The target is adenylate kinase from Halobacteria (the sequence may cover only one domain).

Target sequence: MAVTLVSGVTGVGLSSVCQAVRRGLGEEYKLINFGDVMLEQAATSGITTERKDLGELSQTQTRRLQRRAGEFVADEAQTADILLSTHLAVETSAGYIQGLPAEVLHDVSPTAFILVEADPETILERRRGSGRELREASERKVAFEQDLNRSAALQYARDQNAPVRFIENEGGIDEAAERMADTL

Starting minibinder: MPVHPDLDEDQSKAVEKVLKEEGIDARVVRVTKGRSEDGKRFIVVKLSNGDHLVFYQDDNGRWYRKYLFRHR

Modelled complex:
């Protein structure tokens, strides 16, 4: 079975688009959020149950959770087609890092990558509408985050000899979902 | 009729249903609660055999088993 990795920055509408795509797919497809699996794994180990605390973990703890999440995804992919959503550039207290270590990428072995993007202004408006207080909120920072996410996706796709598709989500969730579904 | 003090009635019913339907001969030993990236509620239920069940609440308020994490 195949893994398609779908990525976009917080506020781009990644979850909404993926859920709309999943509703139109057969039971052989599973939608998995990589960060949610990490959190669920952290909960099994007593590390944390709060999403915000993942960014505060030691590098050793983070790498362990990433490895366990990757192993879980790889196991699920043996019997299902996986639509894997993740952020490929992650802000930490030390700066931005790539969201998937090379060993995790190789275990997951995606056969295709999809980038979901939007104008930084659109993303900022969506982040504010979520009701959450976000860290720095500027168009320049959002644009930088999208650039990092795009660069990581291109690097990973090259390493996997896999195609990269680009999808805009400026407000038409169903339209973006149709474009994504056409690539699956 | 809670299976564990930290589970409400609906959660307990969902856990009991899964244990029965999947033939799992184990008891609940720990419950941990959290929220996903998009704010959906989840619970992680540790079983006496070391396995963990992950339950999510859907948009209608119903609890379902999303994942099984087997111990190694």
């Amino acid at each position: 079975m195949a893994v398609t990795l779908v990525s976009g920055v917080t506020g781009v509408g990644l979850s909404s688009v993926c859920q709309a795509v999943r509703r139109g797919l057969g039971e052989e497809y599973k939608l998995i959020n990589f960060g949610d699996v990490m959190l669920e794994q952290a909960a099994t180990s007593g590390i944390t149950t709060e999403r915000k605390d993942l960014g505060e973990l030691s590098q050793t703890q983070t790498r362990r959770l990433q490895r366990r999440a990757g192993e879980f995804v790889a196991d699920e992919a043996q019997t299902a087609d996986i639509l894997l959503s993740t952020h490929l550039a992650v802000e930490t207290s030390a700066g931005y890092i790539q969201g998937l270590p090379a060993e995790v990428l190789h275990d997951v072995s995606p056969t295709a990558f999809i980038l979901v993007e939007a104008d930084p202004e659109t993303i900022l408006e969506r982040r504010r509408g979520s009701g959450r207080e976000l860290r720095e909120a500027s168009e320049r920072k959002v644009a930088f985050e999208q650039d990092l996410n795009r660069s990581a996706a291109l690097q990973y796709a090259r390493d996997q000899n896999a195609p990269v598709r680009f999808i805009e989500n400026e407000g038409g969730i169903d339209e973006a979902a149709e474009r994504m579904a056409d690539t699956l | 009729m809670p299976v564990h003090p930290d589970l409400d009635e609906d959660q307990s019913k969902a856990v009991e249903k899964v244990l029965k339907e999947e033939g799992i001969d184990a008891r609940v030993v720990r419950v941990t609660k959290g929220r996903s990236e998009d704010g959906k509620r989840f619970i992680v239920v540790k079983l006496s055999n070391g396995d963990h069940l992950v339950f999510y609440q859907d948009d209608n308020g119903r609890w379902y088993r999303k994942y099984l994490f087997r111990h190694r």

All structures and binding effects here are computational predictions, not laboratory measurements.

Step 1 made the substitution E37R in the binder, and predicted affinity fell sharply. E37, in a loop, had hydrogen-bonded to the target's N33 and H87, made a backbone hydrogen bond to D36 and formed a salt bridge with R51. With arginine, the binder could not be placed with confidence. A long, positive side chain probably suited neither those hydrogen bonds nor the nearby R51.

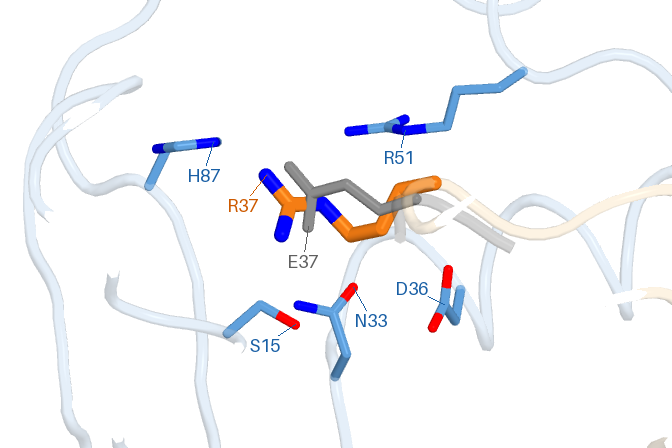
E37R beside target S15, N33, D36, R51 and H87, with the old side chain in gray, the new one in orange and target residues in blue. The close-ups each come from a single predicted structure, whose polar contacts are dashed; the text follows the consensus of the predictions, so the two can differ.

Step 2, R35F on the binder's first strand, ranked worse than the starting design. The arginine had only grazed target L39 and T49, and the phenylalanine only grazed L39 and R51, so the ring found little to bury itself against. The salt bridge from binder E37 to target R51 also disappeared, though its part in the decline was unclear.

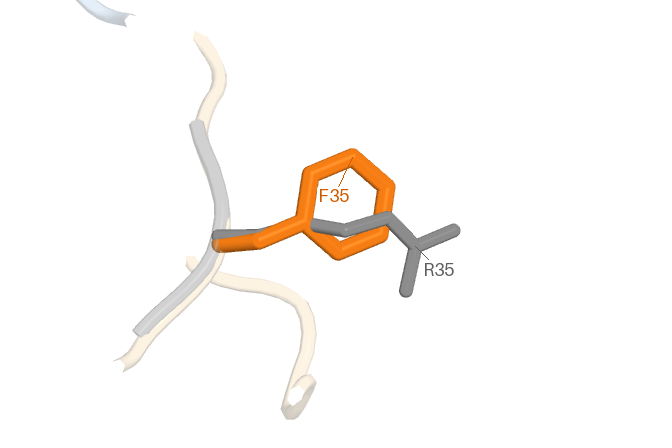
R35F, with no target residue near enough to be drawn.

Step 3 combined R35I and F42I and was predicted to destabilize the complex severely. Binder R35 had been peripheral, but F42, on the second strand, had rested against L39 and E40 of a target helix. No reliable pose emerged. Losing that broad aromatic surface was a plausible cause, though the two substitutions could not be separated.

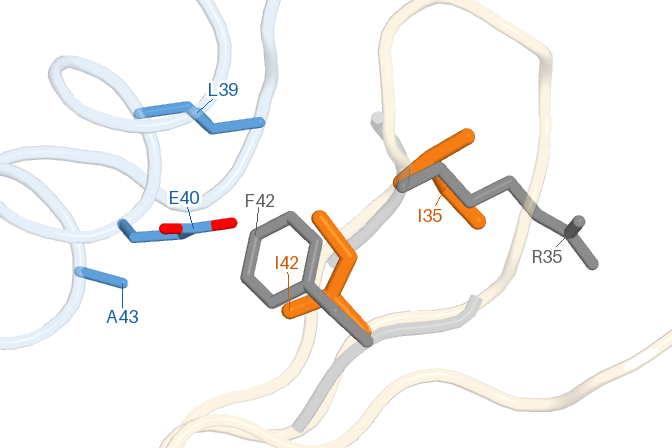
F42I and R35I, with target L39, E40 and A43.

In step 4, R30Y, T32S, F42I and Y56H together lowered predicted affinity. Binder R30 had hydrogen-bonded to the backbone of target T44, whereas tyrosine merely brushed A43. Serine loosened T32's packing on target A43 and T49, and I42 reached E40 but no longer L39. On the third strand, H56 kept the tyrosine's hydrogen bond to target E40 without its packing. Binder K33 gained a backbone hydrogen bond to target T49, but the E37 salt bridge and binder D38's hydrogen bond to target S15 were lost. The interface seemed to have thinned in several places at once.

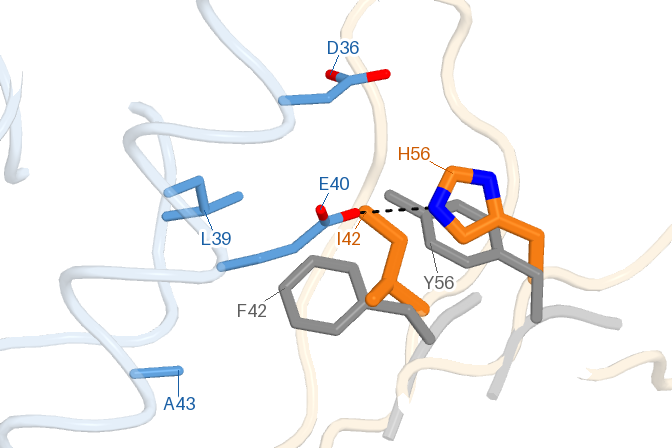
Y56H and F42I, with target D36, L39, E40 and A43.

Step 5 introduced K33Q on the first strand, and predicted affinity rose. Both side chains only skimmed target T49, so direct contacts did not explain the gain. Elsewhere, binder V44 began packing on target T44, suggesting a slightly different seating on the helix. The salt bridge between binder E37 and target R51 was lost here too, so it was evidently dispensable. This variant became the running best.

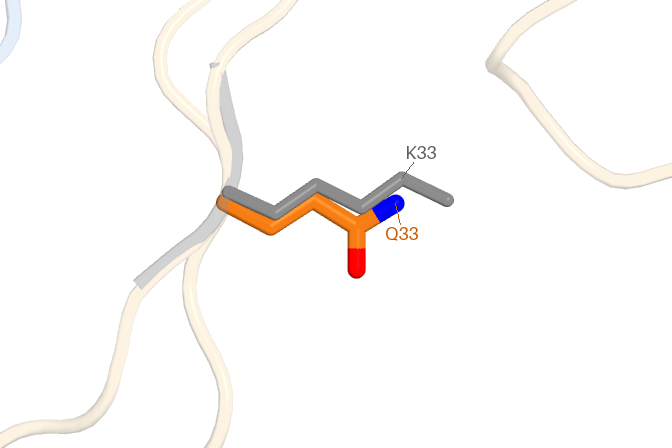
K33Q, with no target residue within drawing range.

Step 6 added E37A and R72H to that design and ranked far worse. Binder E37 had been hydrogen-bonding to target N33 and H87, and through its backbone to D36 and R132, while the C-terminal R72 paired with target D75. Alanine has no polar side chain to offer, and mostly neutral histidine is a poor salt-bridge partner. The binder's position became uncertain, and either loss could have contributed.

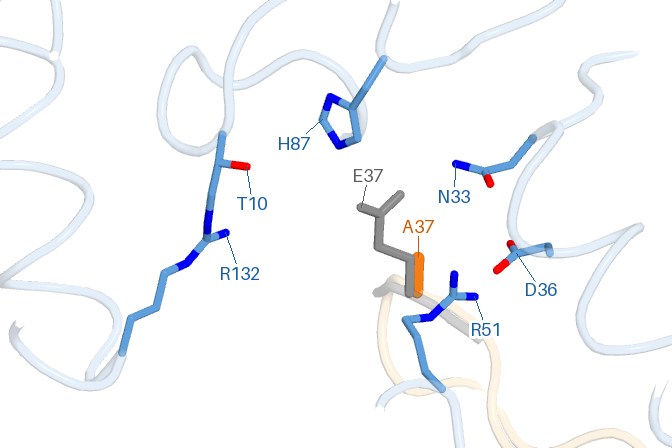
E37A, with target T10, N33, D36, R51, H87 and R132.

With T32I and F69W in step 7, predicted affinity dropped steeply. Binder F69, on the fourth strand, had packed against target E40, Q41, T44 and F72, but tryptophan held only F72. I32 kept target A43 and lost T49. Binder V44 came away from target A43 and T44, although binder K46 now packed on T44 and the E37 salt bridge returned. The bulkier side chains may have kept the sheet from lying closely on the helix.

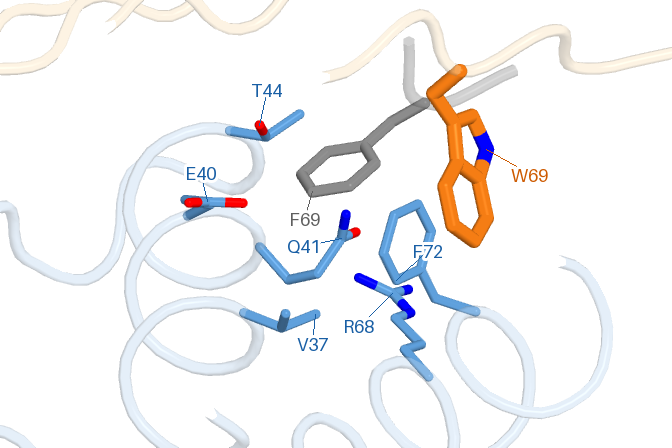
F69W, with target V37, E40, Q41, T44, R68 and F72.

Step 8 brought in E37H, K40E, H52F and F69H, a set predicted to destabilize the complex. H37 hydrogen-bonded to target S15 and D36 instead of N33 and H87, and binder position 40 had no lasting contact in either form. On the third strand, F52 extended the histidine's packing on target T44 to Q41. H69 hydrogen-bonded to Q41 but packed only on F72. Binder T32, V44 and Y56 each lost some packing, while V44 and Y67 picked up some elsewhere. The new contacts apparently did not make up for the old ones.

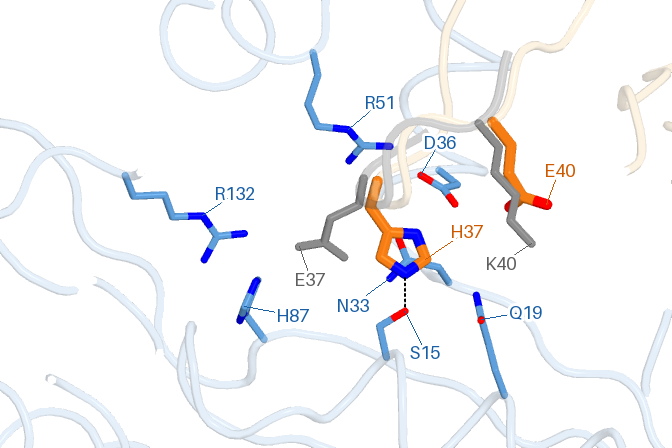
E37H and K40E, with target S15, Q19, N33, D36, R51, H87 and R132.

Step 9, L19I with S48D, ranked worse than the running best. Binder position 19 lay in a helix and 48 in a loop, and neither touched the target consistently before or after. The contacts offered no explanation, though branched isoleucine is generally less at home in a helix than leucine.

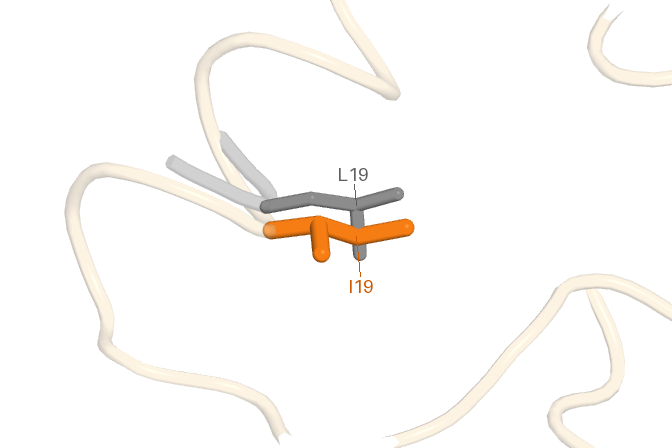
L19I, with no target residue close enough to show.

Step 10 paired R30Y with D38E, and predicted affinity fell a long way. Binder R30 was by then only brushing target T44, and tyrosine did no more at A43. The clearer change was in the loop, where D38 had hydrogen-bonded to target S15 and Q19 but glutamate merely packed on S15. Binder V44 also lost target A43. Since the charge at 38 was unchanged, the extra methylene may have put the carboxylate out of register.

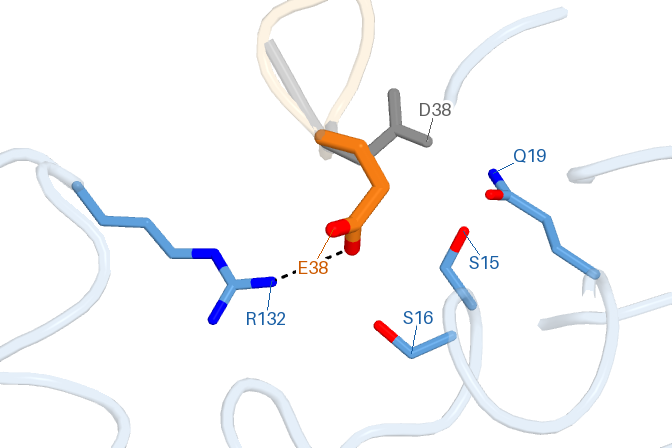
D38E, with target S15, S16, Q19 and R132.

The substitutions of step 11, E37L, K40R, Y67E and R72Y, were predicted to destabilize the complex greatly. The binder adopted a different pose, with L37 against target D53 and E56, away from the glutamate's polar partners. Binder Y67, on the fourth strand, had packed on target E40 and F72, whereas E67 made no stable contact, perhaps repelled by E40. Y72 gave up the salt bridge to target D75 and just grazed R22, and R40 stayed off the interface. Several anchors had gone together, so none could be singled out.

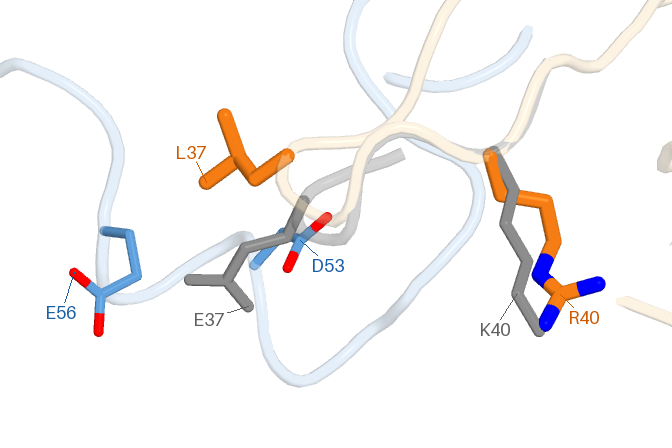
E37L and K40R with target D53 and E56, the old binder laid onto the new pose.

Step 12 tried R35K, Y56F, F69L and R72K, and ranked far worse. Binder K35 remained marginal, and K72 preserved the salt bridge to target D75. F56, lacking the hydroxyl, lost both the hydrogen bond and the packing with target E40, while L69 kept only target F72. Binder T32 and V44 lost packing too, although K66 gained a salt bridge to E40. These conservative-looking swaps probably removed just the features the helix had engaged.

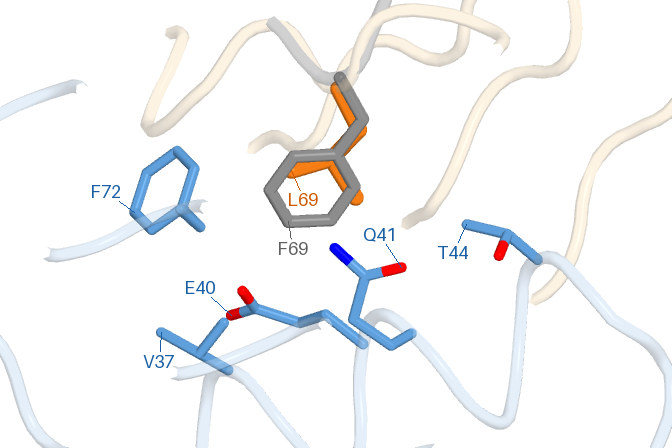
F69L, with target V37, E40, Q41, T44 and F72.

Step 13, T32A with Y67H, was predicted to stabilize the complex. Alanine touched target A43 and T49 more lightly than threonine had, and histidine kept the packing on target F72 but not on E40. Reduced contact did not readily explain a gain. Smaller side chains may have let the sheet settle, since binder F69 now also reached target V37. Both substitutions were carried into the running best.

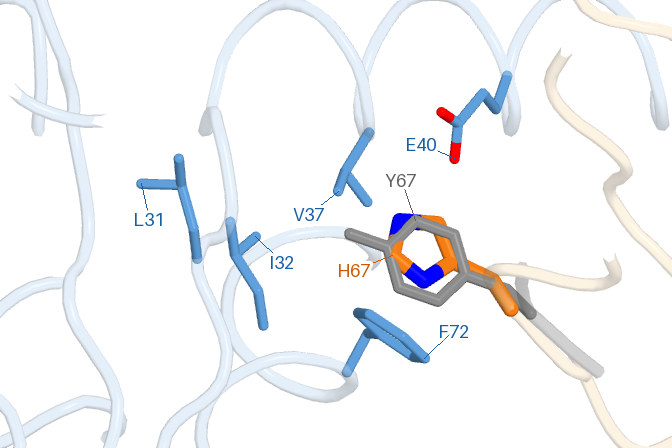
Y67H, with target L31, I32, V37, E40 and F72.

In step 14, D38E, V44I, V54T and F69W sent predicted affinity sharply down. Binder E38 kept a hydrogen bond to target Q19 but only packed on S15. I44 shifted from target T44 to E40, and T54 added a hydrogen bond to E40 alongside the packing valine had provided. W69 also hydrogen-bonded to E40 but stopped packing on it and on T44. Binder Y56 lost its E40 packing, while A32 gained some on target A43. Extra hydrogen bonds to this exposed glutamate apparently could not offset a disturbed fit.

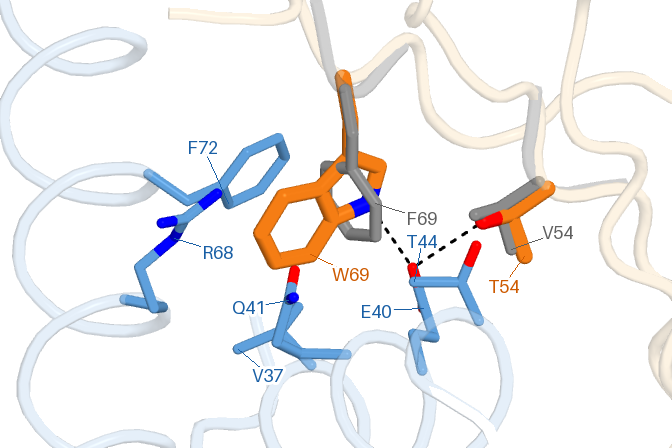
F69W and V54T, with target V37, E40, Q41, T44, R68 and F72.

Step 15 made M1S, Q33K, Q57E and L68R, and ranked better. Binder positions 1 and 57 stayed clear of the target, and 68 only skimmed target F72 either way. The restored K33 made a backbone hydrogen bond to target T49, and binder H67 now hydrogen-bonded to target E40. Backbone bonding needs no particular side chain, so the benefit may have been indirect, and no one substitution could be credited. All four entered the running best.

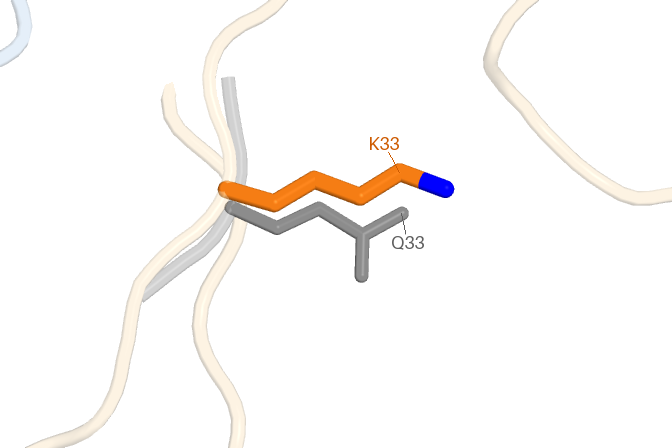
Q33K, with no target residue near enough to appear.

Step 16, F42H plus F69M, was predicted to destabilize the complex heavily. Binder H42 hardly met target L39 and E40, and M69 kept Q41 and F72 but lost V37, E40 and T44. Binder K33 and H67 lost their hydrogen bonds, and Y56 its packing. New contacts from binder A32, H52 and K66 did not appear to compensate. A smaller polar ring and a flexible chain were probably poor stand-ins for the phenylalanines.

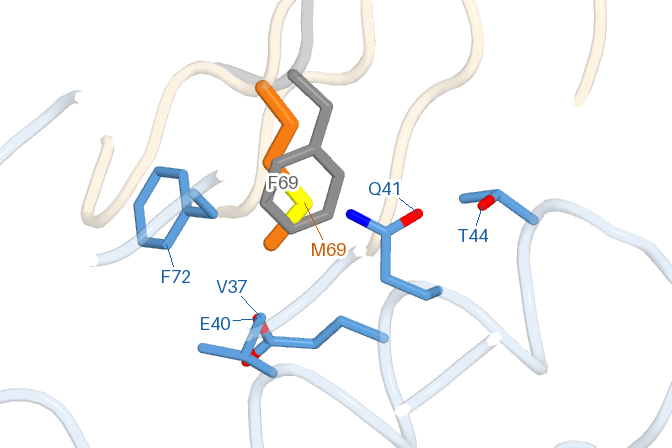
F69M, with target V37, E40, Q41, T44 and F72.

Step 17 combined E37L, H67T, R68E and F69L, and predicted affinity plunged. Binder R68 had been marginal, but E37 had hydrogen-bonded to target N33 and H87, and H67 and F69 had both engaged target E40 and F72. No dependable pose was found, plausibly because the loop and the fourth strand lost their anchoring groups together.

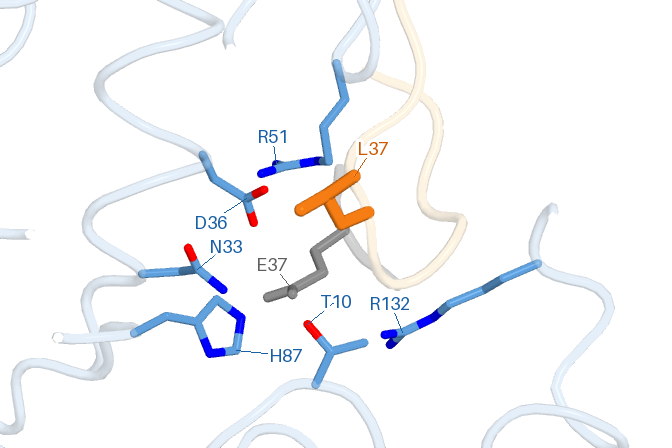
E37L with target T10, N33, D36, R51, H87 and R132, the variant laid onto the earlier design's pose.

The best design overall came from step 15. It ranked far better than the start and had a confidently predicted interface. It carried M1S, T32A, Q57E, Y67H and L68R, with position 33 back to lysine.

Final sequence: SPVHPDLDEDQSKAVEKVLKEEGIDARVVRVAKGRSEDGKRFIVVKLSNGDHLVFYEDDNGRWYRKHRFRHR

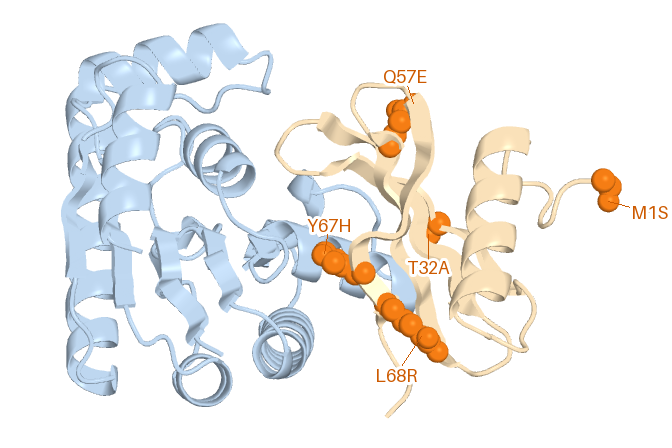
The whole final complex, with the target in pale blue, the binder in pale orange and side chains that differ from the start as orange spheres.

For this target, the predictions favored an acidic binder loop, with glutamate at 37 for target N33 and H87 and the shorter aspartate at 38 for S15 and Q19. They also favored a sheet fitted closely to the target surface around E40, T44 and F72. There, binder F42 and F69 supplied flat hydrophobic rings, V44, H52 and V54 filled in the packing, and Y56 and H67 hydrogen-bonded to E40. At the edges, binder R30 and K33 bonded to target T44 and T49, and a positive residue at 72 paired with D75. The small A32 and H67 were favored as a pair.

The changes to avoid were replacing E37, lengthening D38, removing Y56's hydroxyl, or swapping either phenylalanine, even for another hydrophobic residue. Every variant with such a change ranked worse, though only E37R was tested alone. The predicted gains all came from modest adjustments around those anchors.